A tyrosine on a β-strand of the CRISPR-associated endoribonuclease Cas2 from Thermotogae offered a nanobody both an aromatic surface to lean on and a partner for hydrogen bonds. The structures and binding effects described here were computed rather than measured, and may be mistaken.

Target sequence: MYLIMIYDVNKKRVGKVLKVARKYLKWVQNSVLEGKITKSNFETLRNQILSIIDEDEDTIYWYILEPEFVPYRKIYGNKKINVTNII

Starting nanobody: QLQLVESGGGLVQPGGSLRLSCAASGFTFSDYLMAWVRQPHGKGLEYIATITRVGDVPYYSDSVKGRFTISRDNAKNTLYLQMNSLKPEDTAMYYCARLDFTPRGLKEYKGQGTQVTVSS

Structure prediction before any mutation:
Amino acid sequence: MYLIMIYDVNKKRVGKVLKVARKYLKWVQNSVLEGKITKSNFETLRNQILSIIDEDEDTIYWYILEPEFVPYRKIYGNKKINVTNII
Amino acid sequence: QLQLVESGGGLVQPGGSLRLSCAASGFTFSDYLMAWVRQPHGKGLEYIATITRVGDVPYYSDSVKGRFTISRDNAKNTLYLQMNSLKPEDTAMYYCARLDFTPRGLKEYKGQGTQVTVSS
């Protein structure tokens, strides 16, 4: 799958989030990392990010591109967790 | 201002080939994932192919996989769709789309489209 990660993380935690995320993804723009990832590695990345962020202050947005290709979004953090097909 | 101009459509027999082009202007082309979207007459939009910012990873719907090839030339600000083994079911308006992934959702900007008609 191809994963796009958008982050809104407090500066005191953002360095740790980026250190973890760059193991799997390329930093391509302000607050955006993306790349190819396996489902297993995505679950590992997600769990590591959740262990670092403050759910009351921080938010991570995930867009997942699949071979049957309809983009959809997951939200973790201070918002409810959703999977949405957008378009 | 942002512009996407599709070209290369036309009438072709079943089994034939067409190459679509999309000229992009008014934005930094290489900063965006791009897609081809089609709309058969009287039907909804269908995403058929998507390509990453640098052009290294394409994605295809099952309906076109193995027959269509998406590519991009970031130096020419141009998106391409090579369509082979065309079928009557491929008859549609084809749109080039810029994909904006935002915290609020995926936002899509399309051109005016180019018609592809596959008929004997």

Residues are numbered sequentially along each chain, not by an antibody scheme. The tyrosine, target Tyr63, met Phe101, Thr102 and Gly105 in the binder's third complementarity-determining region (CDR3), while residues in and around CDR2 reached target Tyr2 and Glu34. Each round made one or more substitutions in the best design so far, called the baseline, and was judged against it.

## Round 1: D31Y/L106Q

The backbone of binder Asp31 hydrogen-bonded to target Gln29, and binder Leu106 rested against target Ile86. With tyrosine and glutamine in their places, the variant scored below the baseline. It could not be placed reliably on the target. A polar amide may have suited Ile86 poorly, but either substitution could have been responsible.

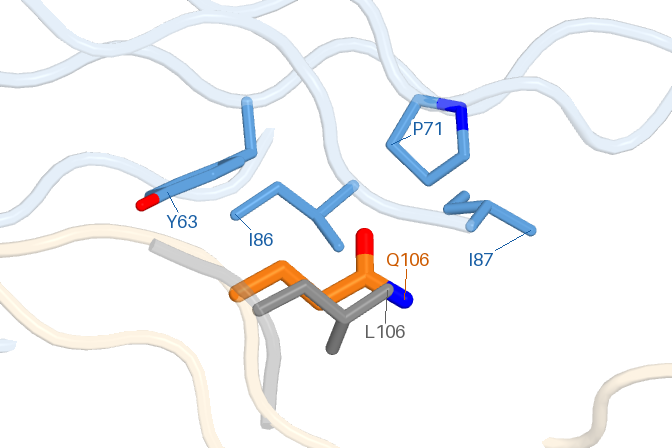
L106Q near target Tyr63, Ile86 and Ile87, with the old side chain gray, the new one orange and target residues blue. Here and below, any dashes link polar atoms that lie close in one sampled model; the text counts only contacts that most of the models share.

## Round 2: R53S

Serine replaced binder Arg53, which lay against target Glu34 and formed a salt bridge with it. The substitution was expected to reduce affinity. No dependable structure emerged, but a short, neutral serine cannot pair charges with a carboxylate, which probably explained the loss.

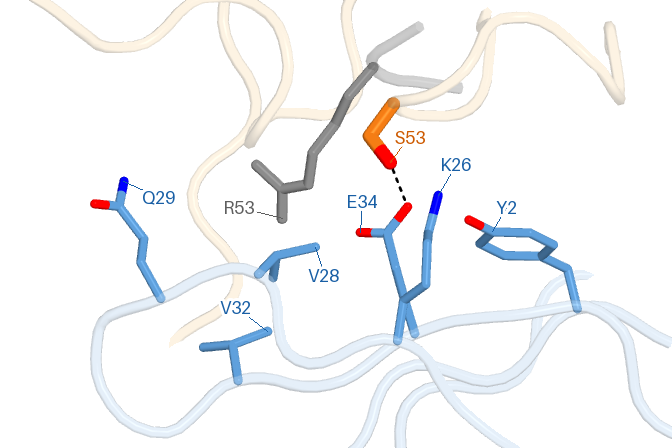
R53S with target Val28, Gln29 and Glu34.

## Round 3: F101L

Binder Phe101, whose ring contacted target Ile4 and Tyr63, became leucine. This design ranked lower. Its contacts were uncertain, although the result suggested that a smaller aliphatic group could not stand in for the broad, flat ring.

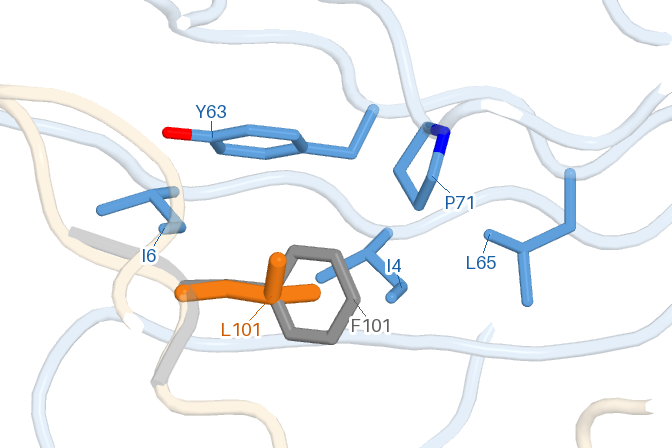
F101L among target Ile4, Tyr63 and Leu65.

## Round 4: L33Y/G105S

Tyrosine replaced binder Leu33, which touched target Ile4, and serine replaced binder Gly105, whose backbone hydrogen-bonded to target Tyr63. The pair was computed to be unfavorable, and its binding geometry was unresolved. Both substitutions added bulk, so crowding at either position was plausible.

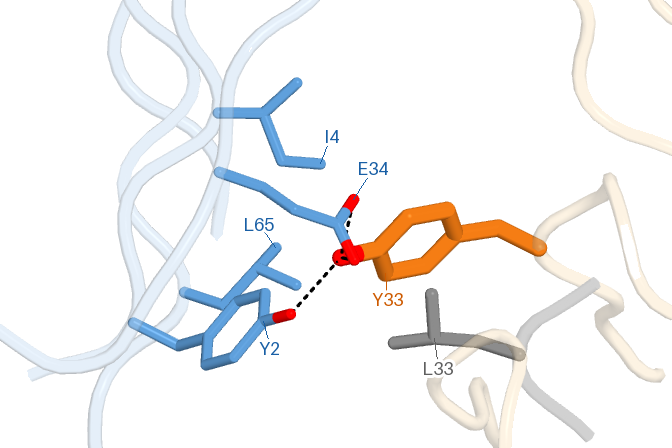
L33Y beside target Tyr2, Ile4, Glu34 and Leu65.

## Round 5: T50I/R104G

Binder Thr50, in contact with target Phe69, became isoleucine, and binder Arg104, which grazed target Arg73, became glycine. The variant scored above the starting design and became the baseline.

Ile50 only brushed target Leu65, and Gly104 stayed marginal to Arg73. Binder Pro58 gained contact with target Tyr2, while binder Tyr47 left target Phe69, binder Val57 left target Lys36, and binder Tyr59 lost its hydrogen bond to the Tyr2 backbone. These contacts did not clearly explain the gain. Removing a positive charge near Arg73 may have helped, but neither substitution was tested alone.

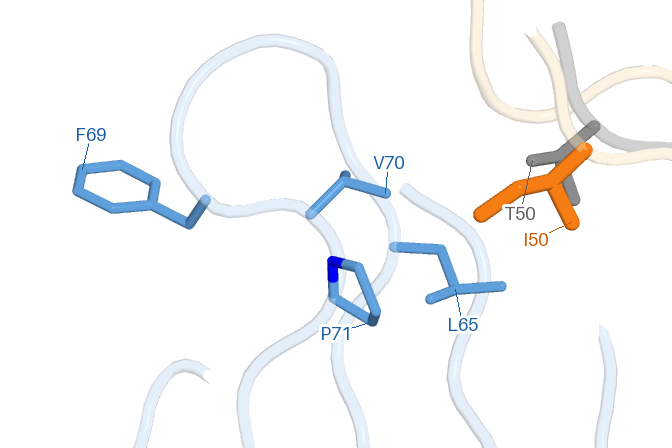
T50I near target Leu65, Phe69 and Pro71.

## Round 6: L33N

Asparagine replaced binder Leu33, which now made only glancing contact with target Ile4, Glu34 and Leu65. The variant ranked about level with the baseline and was not kept. Asn33 still skimmed Ile4 and Glu34, while binder Pro58 and Tyr59 lost contact with target Tyr2 and Pro67, respectively. The loosely held leucine had apparently contributed little.

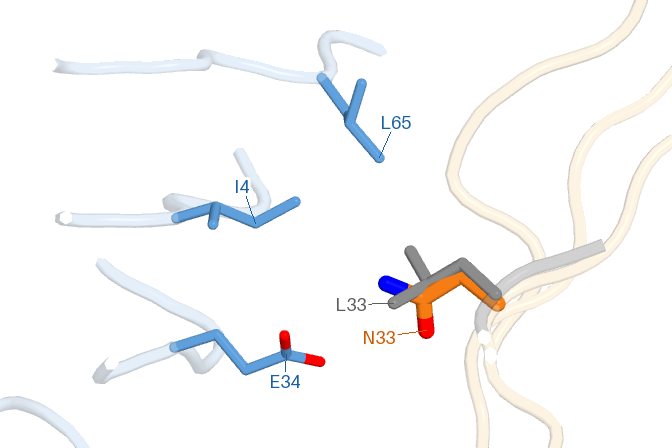
L33N with target Ile4, Glu34 and Leu65.

## Round 7: F101I

Binder Phe101, now nestled against target Ile4, Tyr63 and Leu65, was changed to isoleucine. By the model, this design was far less likely to bind. No trustworthy arrangement was found. Like leucine, isoleucine presumably covered the patch poorly, and its branch near the backbone may have fitted worse still.

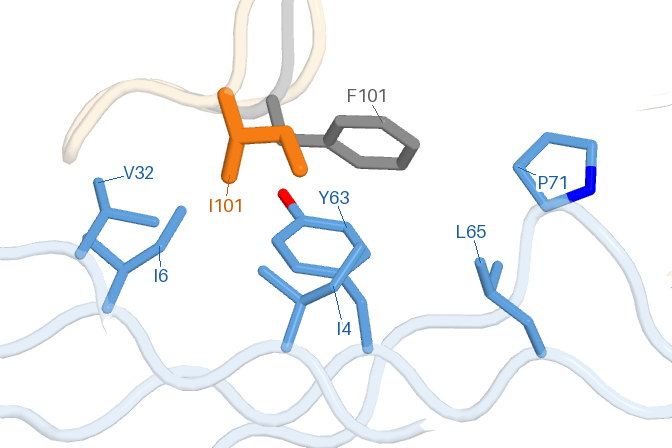
F101I among target Ile4, Ile6, Tyr63 and Leu65.

## Round 8: L106G

Glycine removed the side chain that binder Leu106 placed against target Ile86. The variant ranked far lower and had no well-defined position on the target. Lost hydrophobic contact, a more flexible CDR3, or both could have accounted for this.

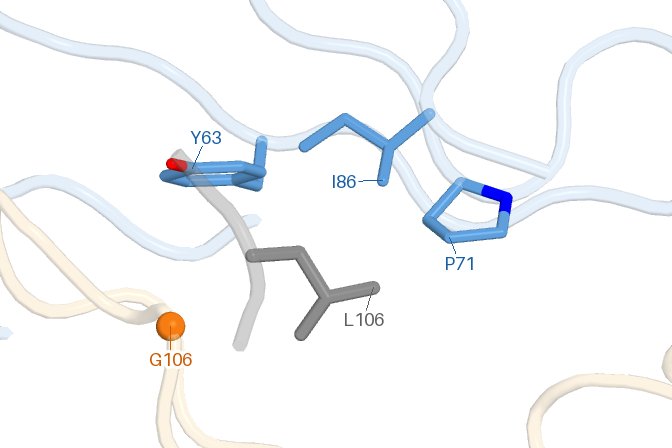
L106G laid onto the earlier design's pose, near target Tyr63, Pro71 and Ile86.

## Round 9: G105Q

Glutamine replaced binder Gly105, a backbone hydrogen-bond partner of target Tyr63. The design scored below the baseline. That bond survived, but the binder shifted, and its Arg53 gained a hydrogen bond to target Gln29. The contacts did not explain the decline; perhaps the loop preferred a backbone shape most accessible to glycine.

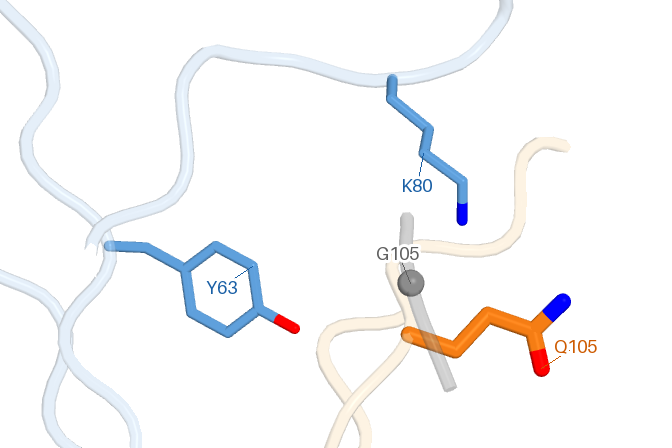
G105Q near target Tyr63 and Lys80, with the old binder laid onto the new pose.

## Round 10: L106I

Binder Leu106, the neighbor of target Ile86, was exchanged for its isomer isoleucine. Predicted affinity was essentially unchanged, and the baseline stood.

Ile106 leaned on target Tyr63 as the binder moved. Binder Ile50 reached target Pro71, and the Val57 contact and Tyr59 hydrogen bond lost in round 5 returned, but binder Pro58 and Phe101 parted from target Tyr2 and Leu65, respectively. Position 106 seemed to need hydrophobic bulk more than one exact shape.

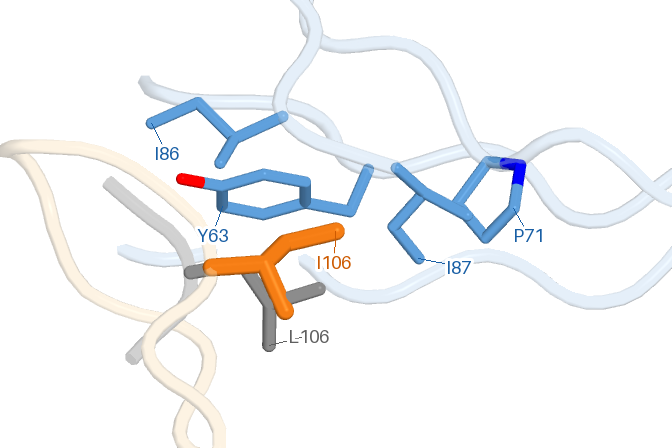
L106I with target Tyr63, Pro71, Ile86 and Ile87.

## Round 11: T52F/P103F

Binder Thr52 touched target Tyr2, while binder Pro103 sat against target Ile6 and Tyr61 and hydrogen-bonded through its backbone to target Arg73. Changing both to phenylalanine was expected to reduce affinity. The complex could not be modelled with confidence. Either ring might have been too large, and losing proline might also have loosened the loop.

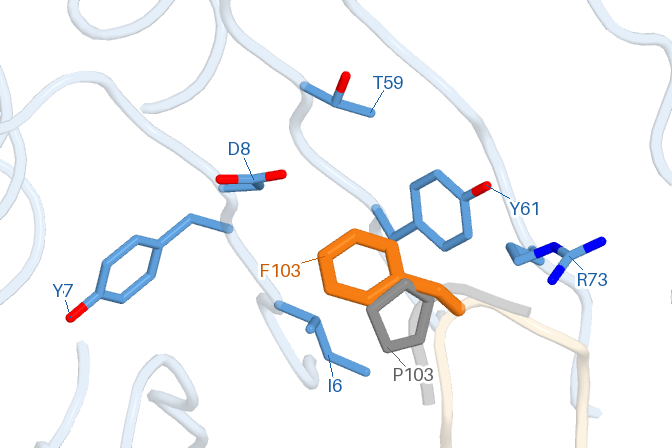
P103F near target Ile6, Tyr61 and Arg73.

## Round 12: P58A/G105P

Alanine replaced binder Pro58, which contacted target Tyr2 and Leu65, and proline replaced binder Gly105, hydrogen-bonded to target Tyr63. The variant ranked lower, with its contacts undetermined. Proline restricts the backbone and lacks an amide hydrogen, so it may have disturbed CDR3, although lost packing at position 58 was also possible.

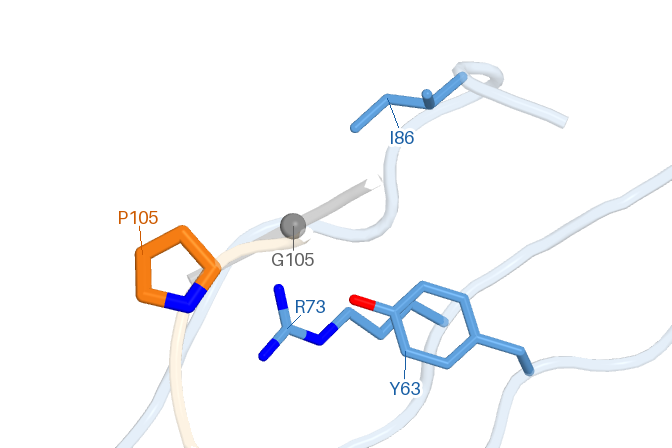
G105P beside target Tyr63, Arg73 and Ile86.

## Round 13: F101A

Alanine removed the ring that binder Phe101 laid across target Ile4, Tyr63 and Leu65. This was computed to be strongly unfavorable, and no convincing complex resulted. Together with the leucine and isoleucine variants, it pointed to a need for a large aromatic surface here.

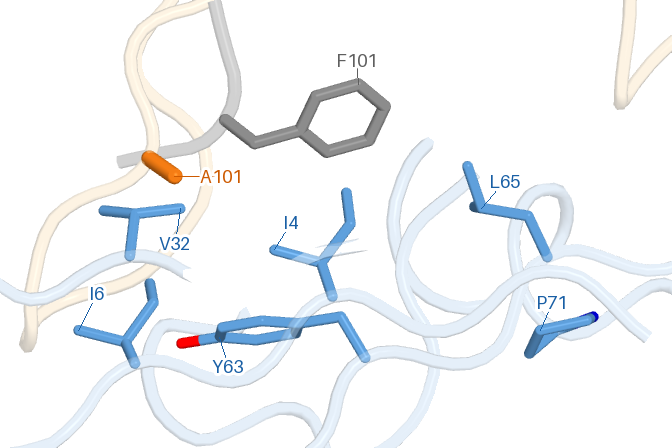
F101A among target Ile4, Val32, Tyr63 and Leu65.

## Round 14: T52Y

Tyrosine was substituted for binder Thr52, which abutted target Tyr2. The design scored far below the baseline. Its placement was unreliable, but the space beside Tyr2 was probably too tight for another ring, consistent with the phenylalanine variant in round 11.

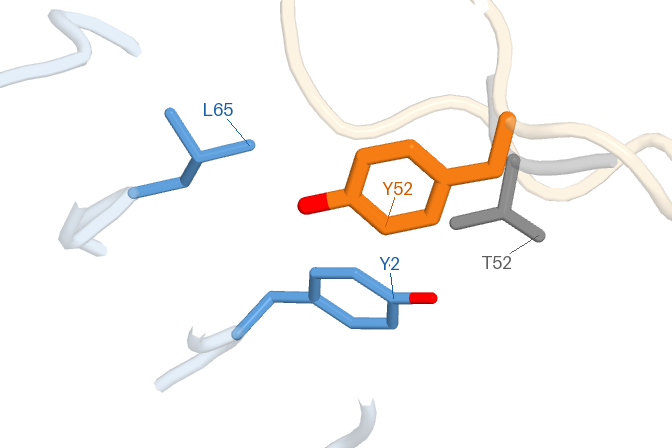
T52Y next to target Tyr2 and Leu65.

## Round 15: G55D

Aspartate replaced binder Gly55, which had no persistent contact with the target. The substitution was expected to enhance affinity and was carried forward.

Asp55 made no lasting contact either, but the binder settled differently. Its Arg53 gained a hydrogen bond to target Gln29 and its Val54 met target Tyr2 and Lys26, while its Pro58 and Phe101 drew away from target Tyr2 and Leu65, respectively. The benefit was probably indirect, perhaps through a change in the preferred shape of CDR2.

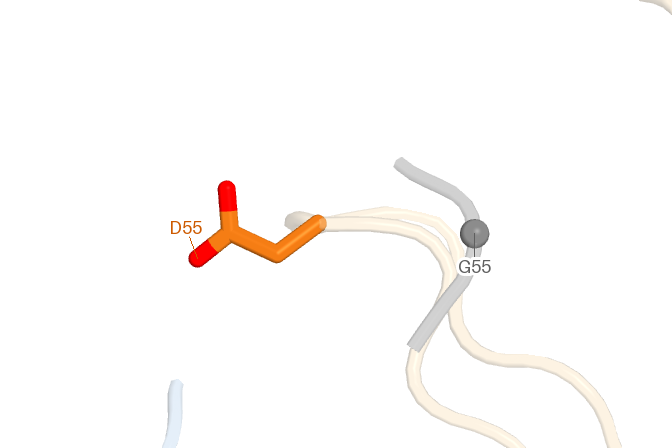
G55D with the old binder laid onto the new pose and no target residue close enough to draw.

## Round 16: L33Y/R53S

Binder Leu33, resting on target Ile4, became tyrosine. Binder Arg53, salt-bridged to target Glu34 and hydrogen-bonded to target Gln29, became serine. The model rated this variant far less likely to bind and gave it no clear orientation. Losing the arginine likely mattered, as in round 2, but the tyrosine's share could not be separated.

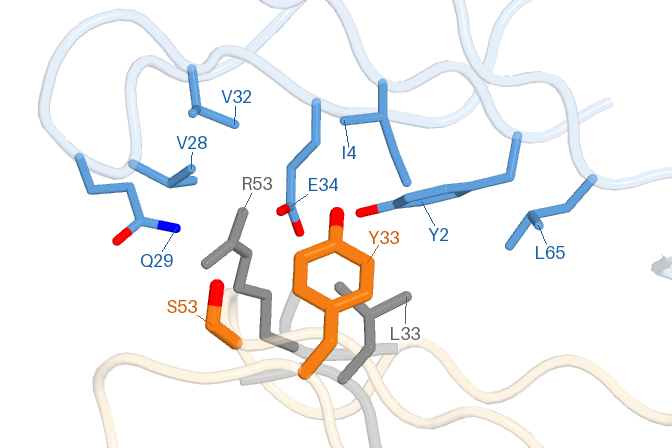
L33Y/R53S with target Ile4, Gln29 and Glu34.

## Round 17: T52L/G105R

Leucine replaced binder Thr52 against target Tyr2, and arginine replaced binder Gly105 at its backbone bond to target Tyr63. The design ranked far lower, and its interface could not be established. Both positions had already responded poorly to larger residues, so either or both may have contributed.

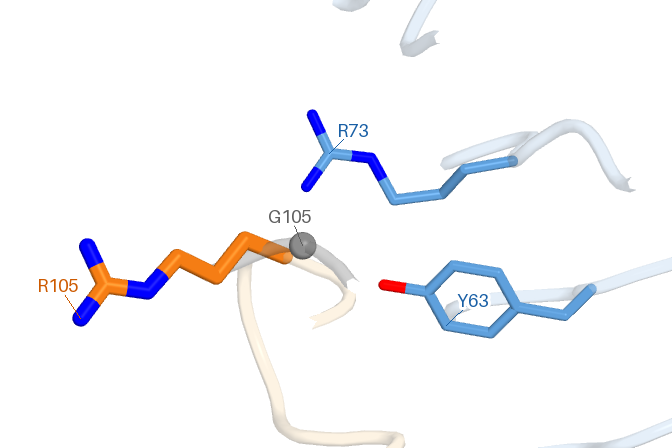
G105R near target Tyr63 and Arg73.

## Round 18: L33N

Asparagine again replaced binder Leu33, which lay against target Ile4 in the baseline containing Asp55. The substitution was computed to be favorable and was kept. Asn33 formed a hydrogen bond to target Glu34, which it had only skimmed in round 6. The two backgrounds differed solely by G55D, so the accompanying shift may have brought the amide within bonding reach. A neutral substitution can thus merit another test after the binder moves.

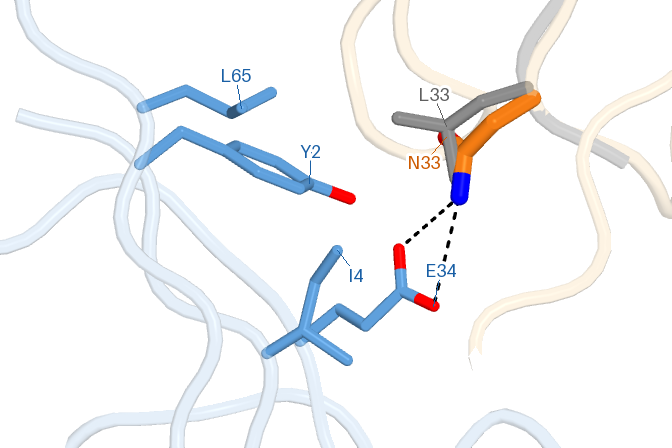
L33N beside target Tyr2, Ile4, Glu34 and Leu65.

## What the predictions favored

The best design carried L33N/T50I/G55D/R104G and ranked far higher than the starting nanobody. Its interface was predicted with moderate confidence.

Final nanobody: QLQLVESGGGLVQPGGSLRLSCAASGFTFSDYNMAWVRQPHGKGLEYIAIITRVDDVPYYSDSVKGRFTISRDNAKNTLYLQMNSLKPEDTAMYYCARLDFTPGGLKEYKGQGTQVTVSS

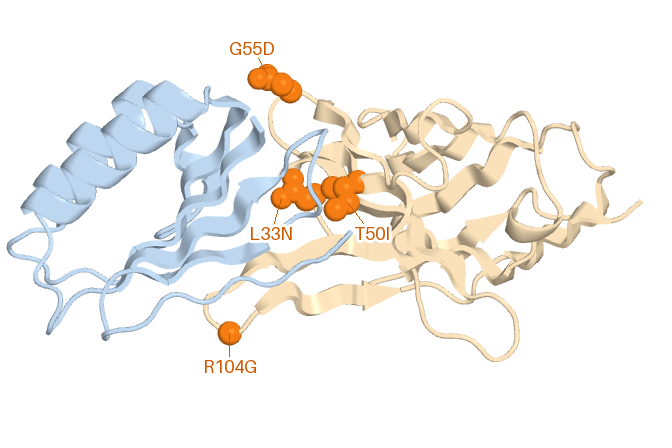
The whole final complex, with the target pale blue, the binder pale orange and side chains that differ from the start as orange spheres.

Around target Tyr63, the predictions favored an aromatic ring at binder position 101, glycine at 105, and leucine or isoleucine at 106. The backbones of binder Thr102 and Gly105 hydrogen-bonded to Tyr63, while binder Pro103 covered target Ile6 and Tyr61.

Around target Glu34, they favored polar partners: binder Arg53 for the salt bridge and, once Asp55 was present, Asn33 for a hydrogen bond. Beside target Tyr2, they favored the binder's compact Thr52, with its Val54 and Tyr59 supplying further packing. Binder Ile50 and Gly104 were supported only as a pair.

The predictions argued against shrinking binder Phe101, trading Arg53 for serine, stripping the side chain from Leu106, and putting tyrosine at 52 or glutamine at 105. Other enlargements at 52 and 105, and aromatic rings at 31, 33 or 103, were also disfavored, though only ever in combination with a second substitution.